# Nanobody mutations against a phosphopantetheine-binding protein

A serine at the start of a helix, within an Asp-Ser-Leu motif, marks this site on the target, a phosphopantetheine-binding protein from Alphaproteobacteria. All structures and binding outcomes here are computer predictions, not measurements.

Target: MSAVTADDVRAVLAEFLNATHGDGAYSPADLADDCDLLLSGMIDSLGMLSLVETLQQRFGEELDFEELDPEDMTVVGPLASFVVERVAG

Starting nanobody: EVQLLESGGGLVQPGGSLRLSCAASGRTPNIYVEAWFRQAPGKERELVSEIKRNDKTKYADSVKGRFTISRDNSKNTLYLQMNSLKPEDTAVYYCNALTLVGGQLVLYWGQGTLVTVSS

This is the structural model for those sequences.
Amino acid sequence: MSAVTADDVRAVLAEFLNATHGDGAYSPADLADDCDLLLSGMIDSLGMLSLVETLQQRFGEELDFEELDPEDMTVVGPLASFVVERVAG
Amino acid sequence: EVQLLESGGGLVQPGGSLRLSCAASGRTPNIYVEAWFRQAPGKERELVSEIKRNDKTKYADSVKGRFTISRDNSKNTLYLQMNSLKPEDTAVYYCNALTLVGGQLVLYWGQGTLVTVSS
């Protein structure tokens, strides 16, 4: 069993997007570090809340998003790094 | 607690303009995203526009070039300027705010304001 990586988080993000949109179009490779999930139109404010709940269910309820810069919350790279750091730590 | 109250809806003829306001009470400094959604009769609620804390914006294709989202943080108010209105813009318009309260994300919704575009 390997430690949780940023790519593991990207896989969950892609899974979430595919379930939300119902068309199966997203892969982890589509989610570059600088991708803004909100501004790209992949999610909206309601989707962002659901995504965070999904991340908490998969990686831990103790994730405290007050520790994450608000501008980074919707951006794949910083979001994935945040999750990895909190799970490892 | 944050409460959101929309105003500015009404009846307007095609080609007209309206400005919607969304006043927030109990504003928090940790608002991440503010948005306008709309729901037409018999249809699902759809995103109209979003604005991030860093002022970057997103618009639905159907409203680009006609609608402008903005906010005035000194008044805790989100705005939607709607120009060149069409009958298909008829809907109840809702604002929302994605915020952080006590270490948890909370999404607040307004109660909605009706916009009717009809000759």
């Amino acid at each position: 069993m390997s430690a949780v990586t940023a790519d593991d988080v990207r896989a969950v993000l892609a899974e979430f997007l595919n379930a939300t949109h119902g068309d199966g179009a997203y892969s982890p490779a589509d989610l570059a570090d600088d991708c803004d999930l909100l501004l790209s139109g992949m999610i909206d404010s309601l989707g962002m809340l659901s995504l965070v709940e999904t991340l908490q269910q998969r990686f831990g309820e103790e994730l405290d998003f007050e520790e994450l810069d608000p501008e980074d919350m919707t951006v794949v790279g910083p979001l994935a790094s945040f999750v990895v750091e909190r799970v490892a730590g | 607690e944050v409460q959101l109250l929309e105003s500015g809806g009404g009846l307007v003829q095609p080609g007209g303009s309206l400005r919607l306001s969304c006043a927030a009470s109990g504003r928090t400094p940790n608002i991440y995203v503010e948005a306008w959604f709309r729901q037409a009769p018999g249809k699902e609620r759809e995103l109209v526009s979003e604005i991030k804390r860093n002022d970057k914006t997103k618009y639905a294709d159907s409203v680009k070039g006609r609608f402008t989202i903005s906010r005035d943080n000194s008044k805790n108010t989100l705005y939607l300027q709607m120009n060149s209105l069409k009958p298909e813009d008829t809907a109840v318009y809702y604002c929302n705010a994605l915020t952080l309260v006590g270490g948890q994300l909370v999404l607040y919704w307004g109660q909605g304001t009706l916009v009717t575009v009809s000759s």

Each design mutates the best binder so far, the incumbent. Nanobody numbering is sequential.

## V33L/L107Y

Val33 in CDR1 rests against target Leu38 and Ser45, and Leu107 in CDR3 against target Leu46 and Leu49. When V33L/L107Y is introduced, predicted binding is greatly weakened. No reliable pose emerges, perhaps because the larger side chains crowd the helix carrying the serine.

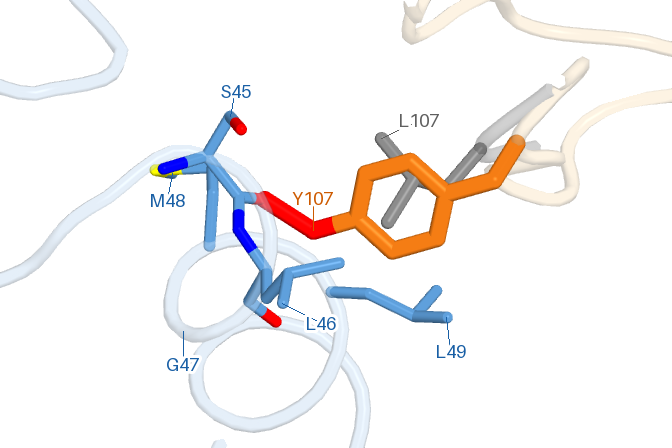
L107Y beside target Ser45, Leu46 and Leu49, with the old side chain gray, the new one orange and target residues blue. These views use one predicted model apiece and draw its polar contacts as dashes; a bond that most other predictions lack is treated as absent in the text.

## K56D/L107I

Lys56 in CDR2 touches target Leu39, while binder Leu107 covers target Leu46 and Leu49. Relative to the incumbent, K56D/L107I is predicted to bind about the same and is not kept. Both replacements preserve these contacts, suggesting tolerance for a reversed charge at 56 and a similar aliphatic residue at 107.

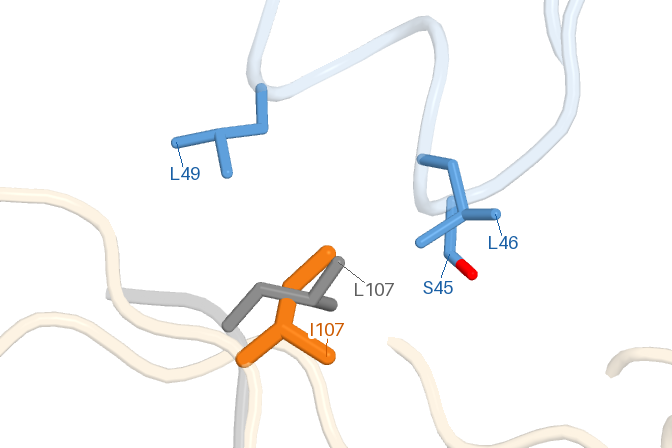
L107I with target Ser45, Leu46 and Leu49.

## L98M/L105I

In CDR3, Leu98 meets target Met48, and Leu105 meets target Val52 and Met73. Following L98M/L105I, the modelled complex shows impaired binding. Its geometry is uncertain, but both replacements remain hydrophobic, so side-chain shape probably matters.

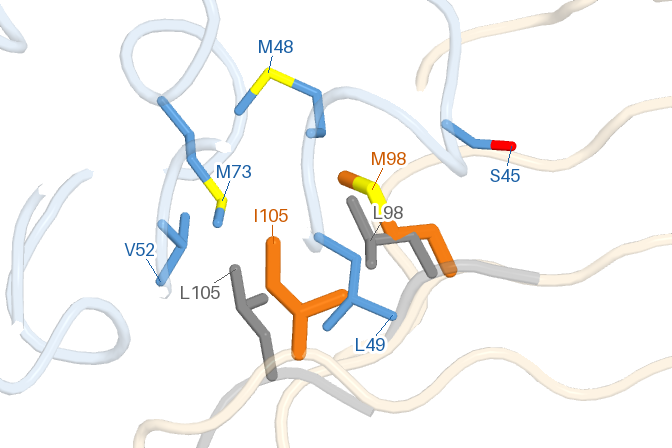
L98M and L105I among target Met48, Leu49, Val52 and Met73.

## V33I/L107E

Binder Val33 contacts target Leu38 and Ser45; binder Leu107 contacts target Leu46 and Leu49. Following V33I/L107E, the complex is predicted to be less stable. The binder cannot be placed reliably. Burying a carboxylate against leucines is a plausible cost, as is extra bulk at 33.

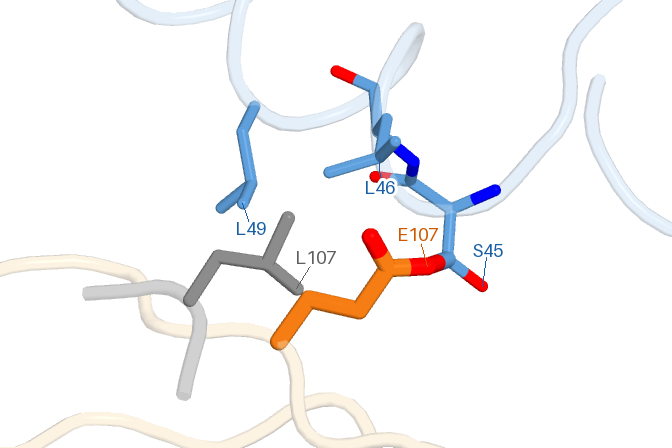
L107E near target Ser45, Leu46 and Leu49.

## K58N/G103H

Lys58 in CDR2 lies on target Leu39, and Gly103 in CDR3 only grazes target Asp64, Phe65 and Glu66. K58N/G103H outperforms the incumbent in predicted binding and replaces it. Asn58 keeps the leucine contact, while His103 rests against target Asp64 and hydrogen-bonds to it. That bond may explain the gain, although neither mutation is tested alone.

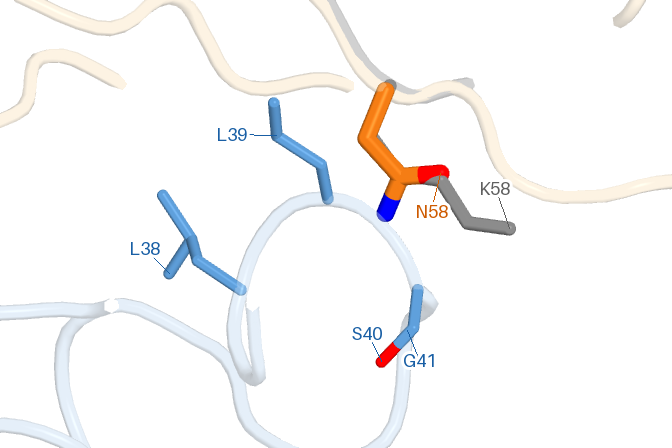
K58N beside target Leu38, Leu39 and Gly41.

## A35L/K52Q/H103Y/L105G

Lys52 in CDR2 forms a salt bridge with target Asp36, hydrogen-bonds to target Thr74 and the Glu71 backbone, and lies along target Leu38 and Leu39. Binder Ala35 brushes target Ser45, His103 bonds to target Asp64, and Leu105 covers target Val52 and Met73. The variant seems, in the model, to bind far less strongly than the incumbent. No dependable pose remains; losing the lysine's charge and the leucine's packing could both contribute.

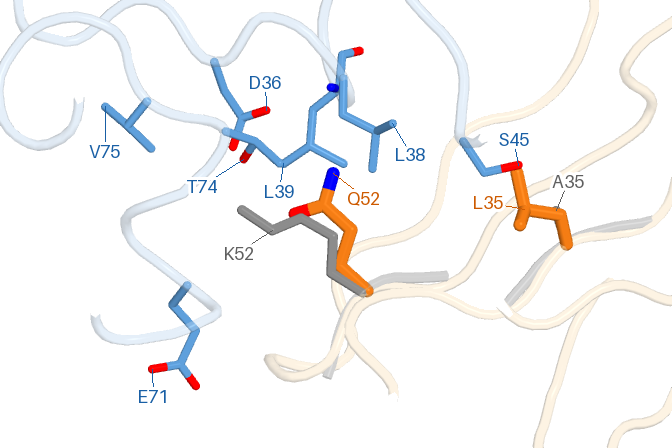
K52Q and A35L, overlaid on the earlier pose, with target Asp36, Ser45, Glu71 and Thr74.

## Y32G/N54S/H103N/L107F

Tyr32 in CDR1 leans on target Pro70 and Met73, and Asn54 in CDR2 on target Glu71. Binder His103 engages target Asp64, and Leu107 target Ser45, Leu46 and Leu49. When these mutations enter the incumbent, computed binding is sharply weakened. The arrangement is unresolved, but glycine at 32 would remove a broad aromatic packing surface.

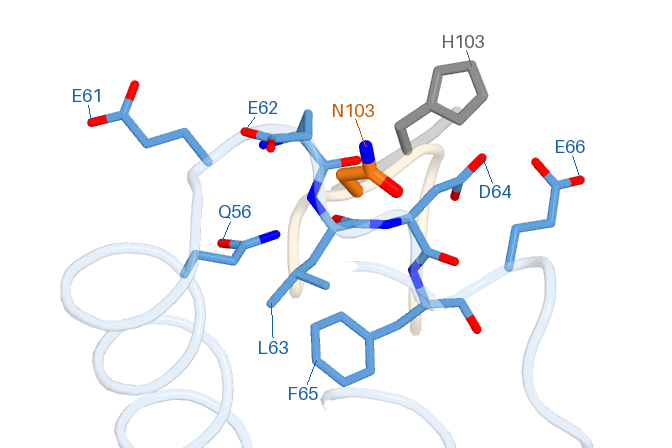
H103N, overlaid on the earlier pose, near target Gln56, Asp64 and Glu66.

## R53M/L105V

Arg53 in CDR2 touches target Pro70; binder Leu105 touches target Val52 and Met73. Relative to the incumbent, R53M/L105V is predicted to bind better and is carried forward. Those contacts persist and Val105 adds target Leu49, though binder Leu107 leaves target Ser45 and binder Trp109 leaves target Leu46. The compact valine may seat better on the helix, but Met53 could also contribute.

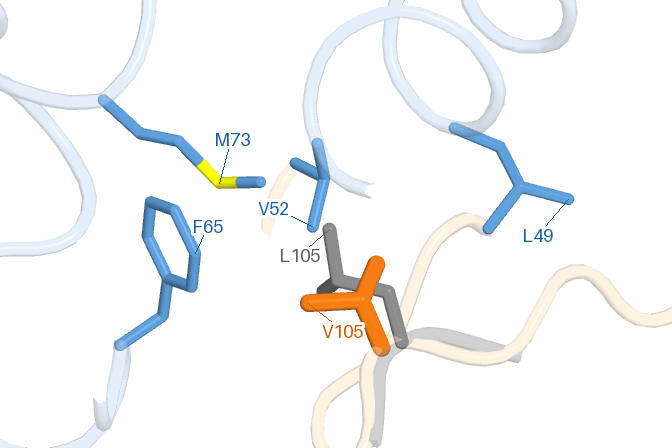
L105V among target Leu49, Val52, Phe65 and Met73.

## N54R/N96K

Binder Asn54 rests on target Glu71, and Asn96 in CDR3 hydrogen-bonds to target Ser45. Following N54R/N96K, the modelled complex is far less stable. Although the target is acidic, the added positive charges yield no convincing pose. Lysine may be too long for the space beside the serine.

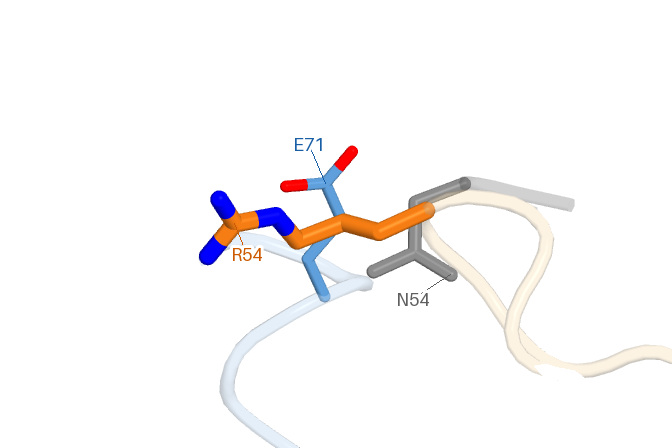
N54R, overlaid on the earlier pose, beside target Glu71.

## N96P/L98R

Binder Asn96 bonds to target Ser45, and Leu98 now meets target Met48 and Leu49. N96P/L98R falls far below the incumbent in predicted binding. Its placement is uncertain, but proline would forfeit the side-chain hydrogen bond and arginine would bring charge onto a nonpolar patch.

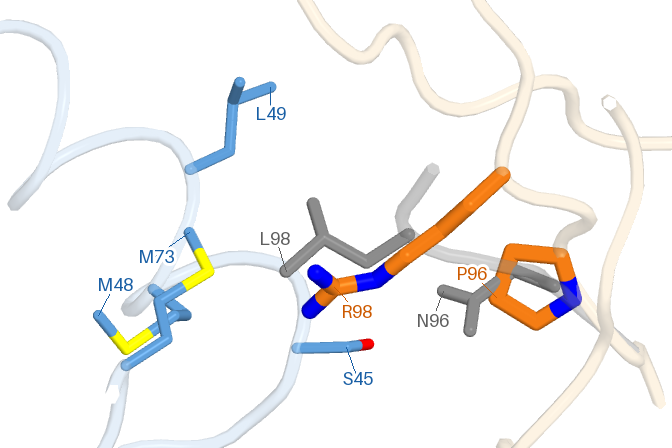
N96P and L98R, overlaid on the earlier pose, with target Ser45, Met48 and Leu49.

## L98N/L100A

In CDR3, Leu98 covers target Met48 and Leu49, and Leu100 touches target Glu66. The L98N/L100A variant is expected to bind much less strongly than the incumbent. It finds no settled pose, plausibly because both mutations strip hydrophobic surface from the loop.

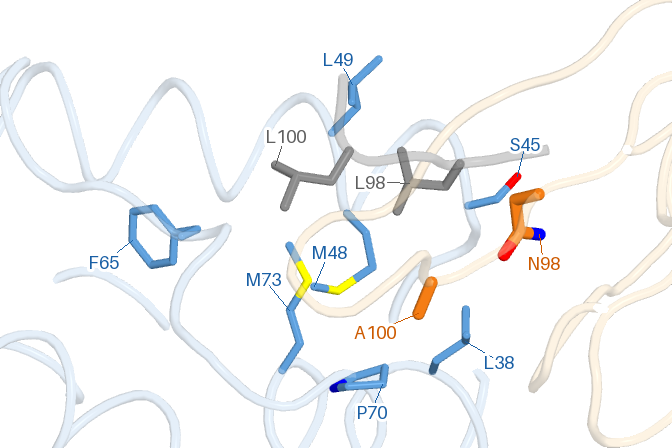
L98N and L100A with target Met48, Leu49, Phe65 and Met73.

## L100M/H103K

Binder Leu100 touches target Glu66, and His103 hydrogen-bonds to target Asp64. When L100M/H103K is introduced, predicted binding is weakened. Met100 adds target Phe65; Lys103 still touches the aspartate but loses that bond, while its backbone bonds to target Gln56. Binder Asn30 gains a hydrogen bond to target Glu66, and Trp109 regains target Leu46. These contacts do not readily explain the decline.

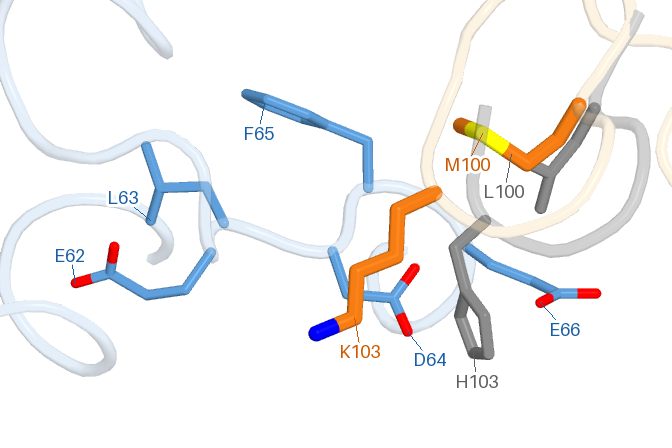
L100M and H103K near target Asp64, Phe65 and Glu66.

## Y32F/K52P/L100V/L107F

Binder Tyr32 now supplements its packing with a hydrogen bond to the target's Phe65 backbone, and Lys52 holds its network around target Asp36. Binder Leu100 meets target Glu66, and Leu107 target Leu46 and Leu49. Relative to the incumbent, this design is predicted to bind far worse. No trustworthy pose results. Proline at 52 is a likely culprit, since it cannot replace the lysine's polar bonds.

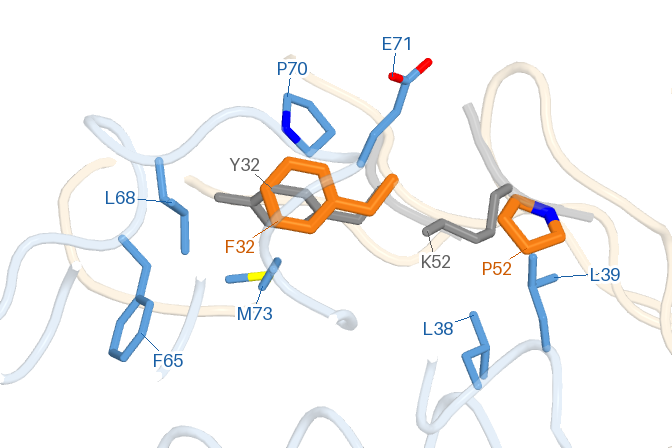
K52P and Y32F with target Leu38, Phe65, Pro70 and Glu71.

## E50D/M53R/L100V/Q104R

Glu50 in CDR2 contacts target Leu38 and the like-charged Asp44, and hydrogen-bonds to the target's Ser45 backbone. Binder Met53 touches target Pro70, Leu100 touches target Glu66, and Gln104 has no lasting partner. Following these mutations, the modelled complex shows improved binding, and the design becomes the incumbent.

Asp50 retains only target Leu38, possibly easing charge repulsion. Val100 nestles against target Phe65, Glu66 and Met73, restored Arg53 stays on the proline, and Arg104 remains free. Binder Tyr32 and Gly102 gain hydrogen bonds to the backbones of target Leu68 and Phe65 respectively, Lys52 adds packing against target Glu71, and His103 leaves target Asp64. CDR3 may fit better, but no single mutation can be credited.

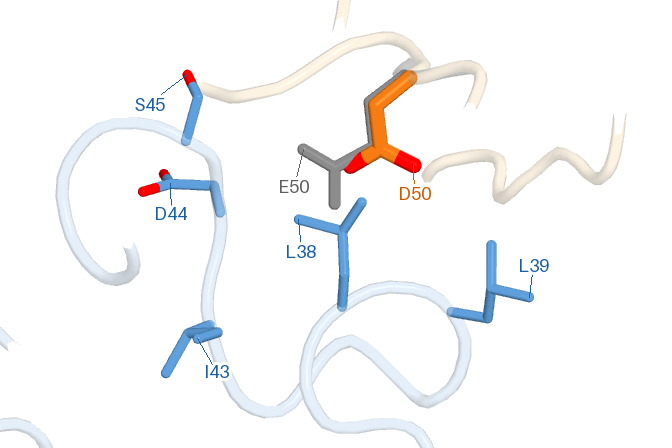
E50D beside target Leu38, Asp44 and Ser45.

## T99A/H103G

In CDR3, Thr99 has no persistent target contact, while the His103 backbone now bonds to target Gln56. Following T99A/H103G, the complex is computed to be less stable. Gly103 bonds backbone to backbone with target Phe65, but binder Lys52, Leu98 and Val100 lose packing against target Glu71, Leu49 and Met73 respectively. A more flexible loop may sit less snugly.

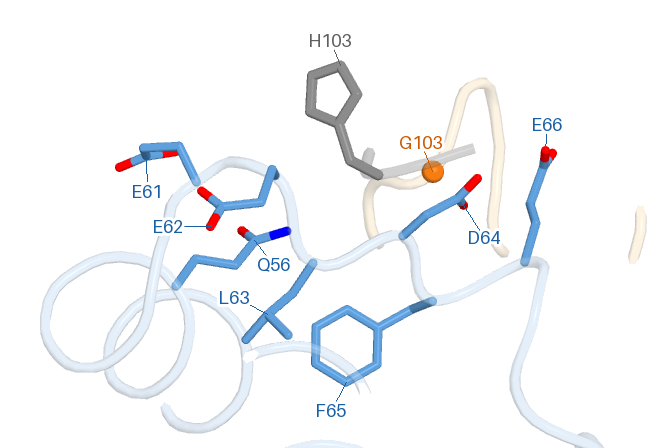
H103G near target Gln56, Asp64 and Phe65.

## L98I/H103K

Binder Leu98 lies on target Met48 and Leu49, and the His103 backbone bonds to target Gln56. L98I/H103K greatly underperforms the incumbent in predicted binding. No clear pose is available to explain why. Isoleucine's branching may fit poorly, though Lys103 also appears in an earlier weakened design.

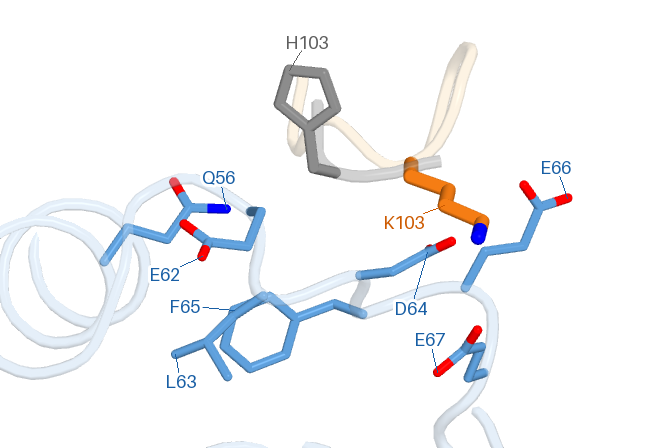
H103K, overlaid on the earlier pose, with target Gln56, Asp64 and Glu66.

## Y32P/D50W/H103D/L107K

Binder Tyr32 engages target Leu68, Pro70 and Met73, and Asp50 touches target Leu38. Binder His103 bonds to target Gln56, and Leu107 covers target Ser45, Leu46 and Leu49. In the model, the variant appears to bind far less strongly than the incumbent. Its docking is uncertain; a lost aromatic ring at 32, crowding at 50 and misplaced charges are all possible causes.

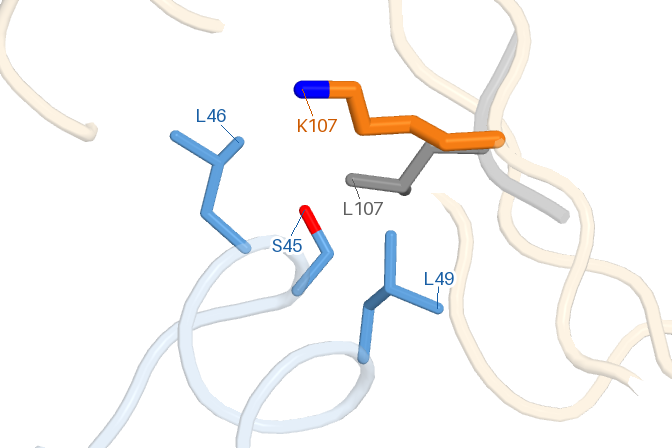
L107K, overlaid on the earlier pose, beside target Ser45, Leu46 and Leu49.

## E50D/K58N/L100V/G103H/Q104R/L105V

The best design carries these mutations and is predicted to bind far better than the starting nanobody, with a confidently modelled interface.

Final sequence: EVQLLESGGGLVQPGGSLRLSCAASGRTPNIYVEAWFRQAPGKERELVSDIKRNDKTNYADSVKGRFTISRDNSKNTLYLQMNSLKPEDTAVYYCNALTVVGHRVVLYWGQGTLVTVSS

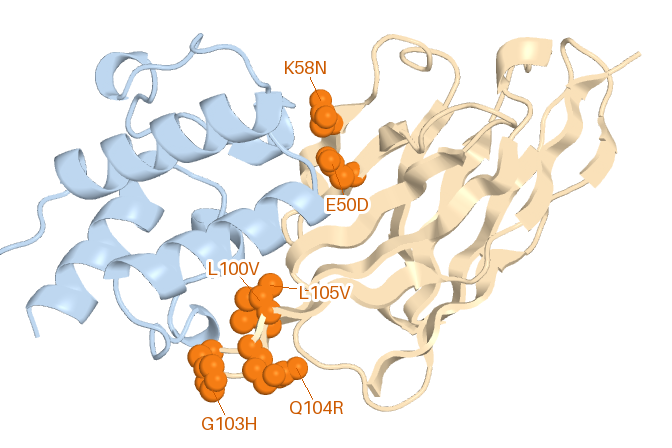
The final complex, with the target pale blue, the binder pale orange and side chains that differ from the start as orange spheres.

## What the target wants

The predictions favor an aliphatic CDR3 face over target Leu46, Met48, Leu49, Val52, Phe65 and Met73: leucine at binder position 98, compact valines at 100 and 105, and leucine or isoleucine at 107. Around that face, they favor keeping binder Lys52 for target Asp36, Asn96 for target Ser45, and Tyr32 for target Pro70 and Met73. Histidine at 103 and a short aspartate at 50 accompany predicted gains, while 53, 56 and 58 appear more permissive.

Designs fare poorly in the model when they enlarge Val33, replace Leu98, put charged or aromatic residues at 107, or disturb Tyr32, Lys52 or Asn96. Because every design changes several positions, these preferences remain inferences from combinations.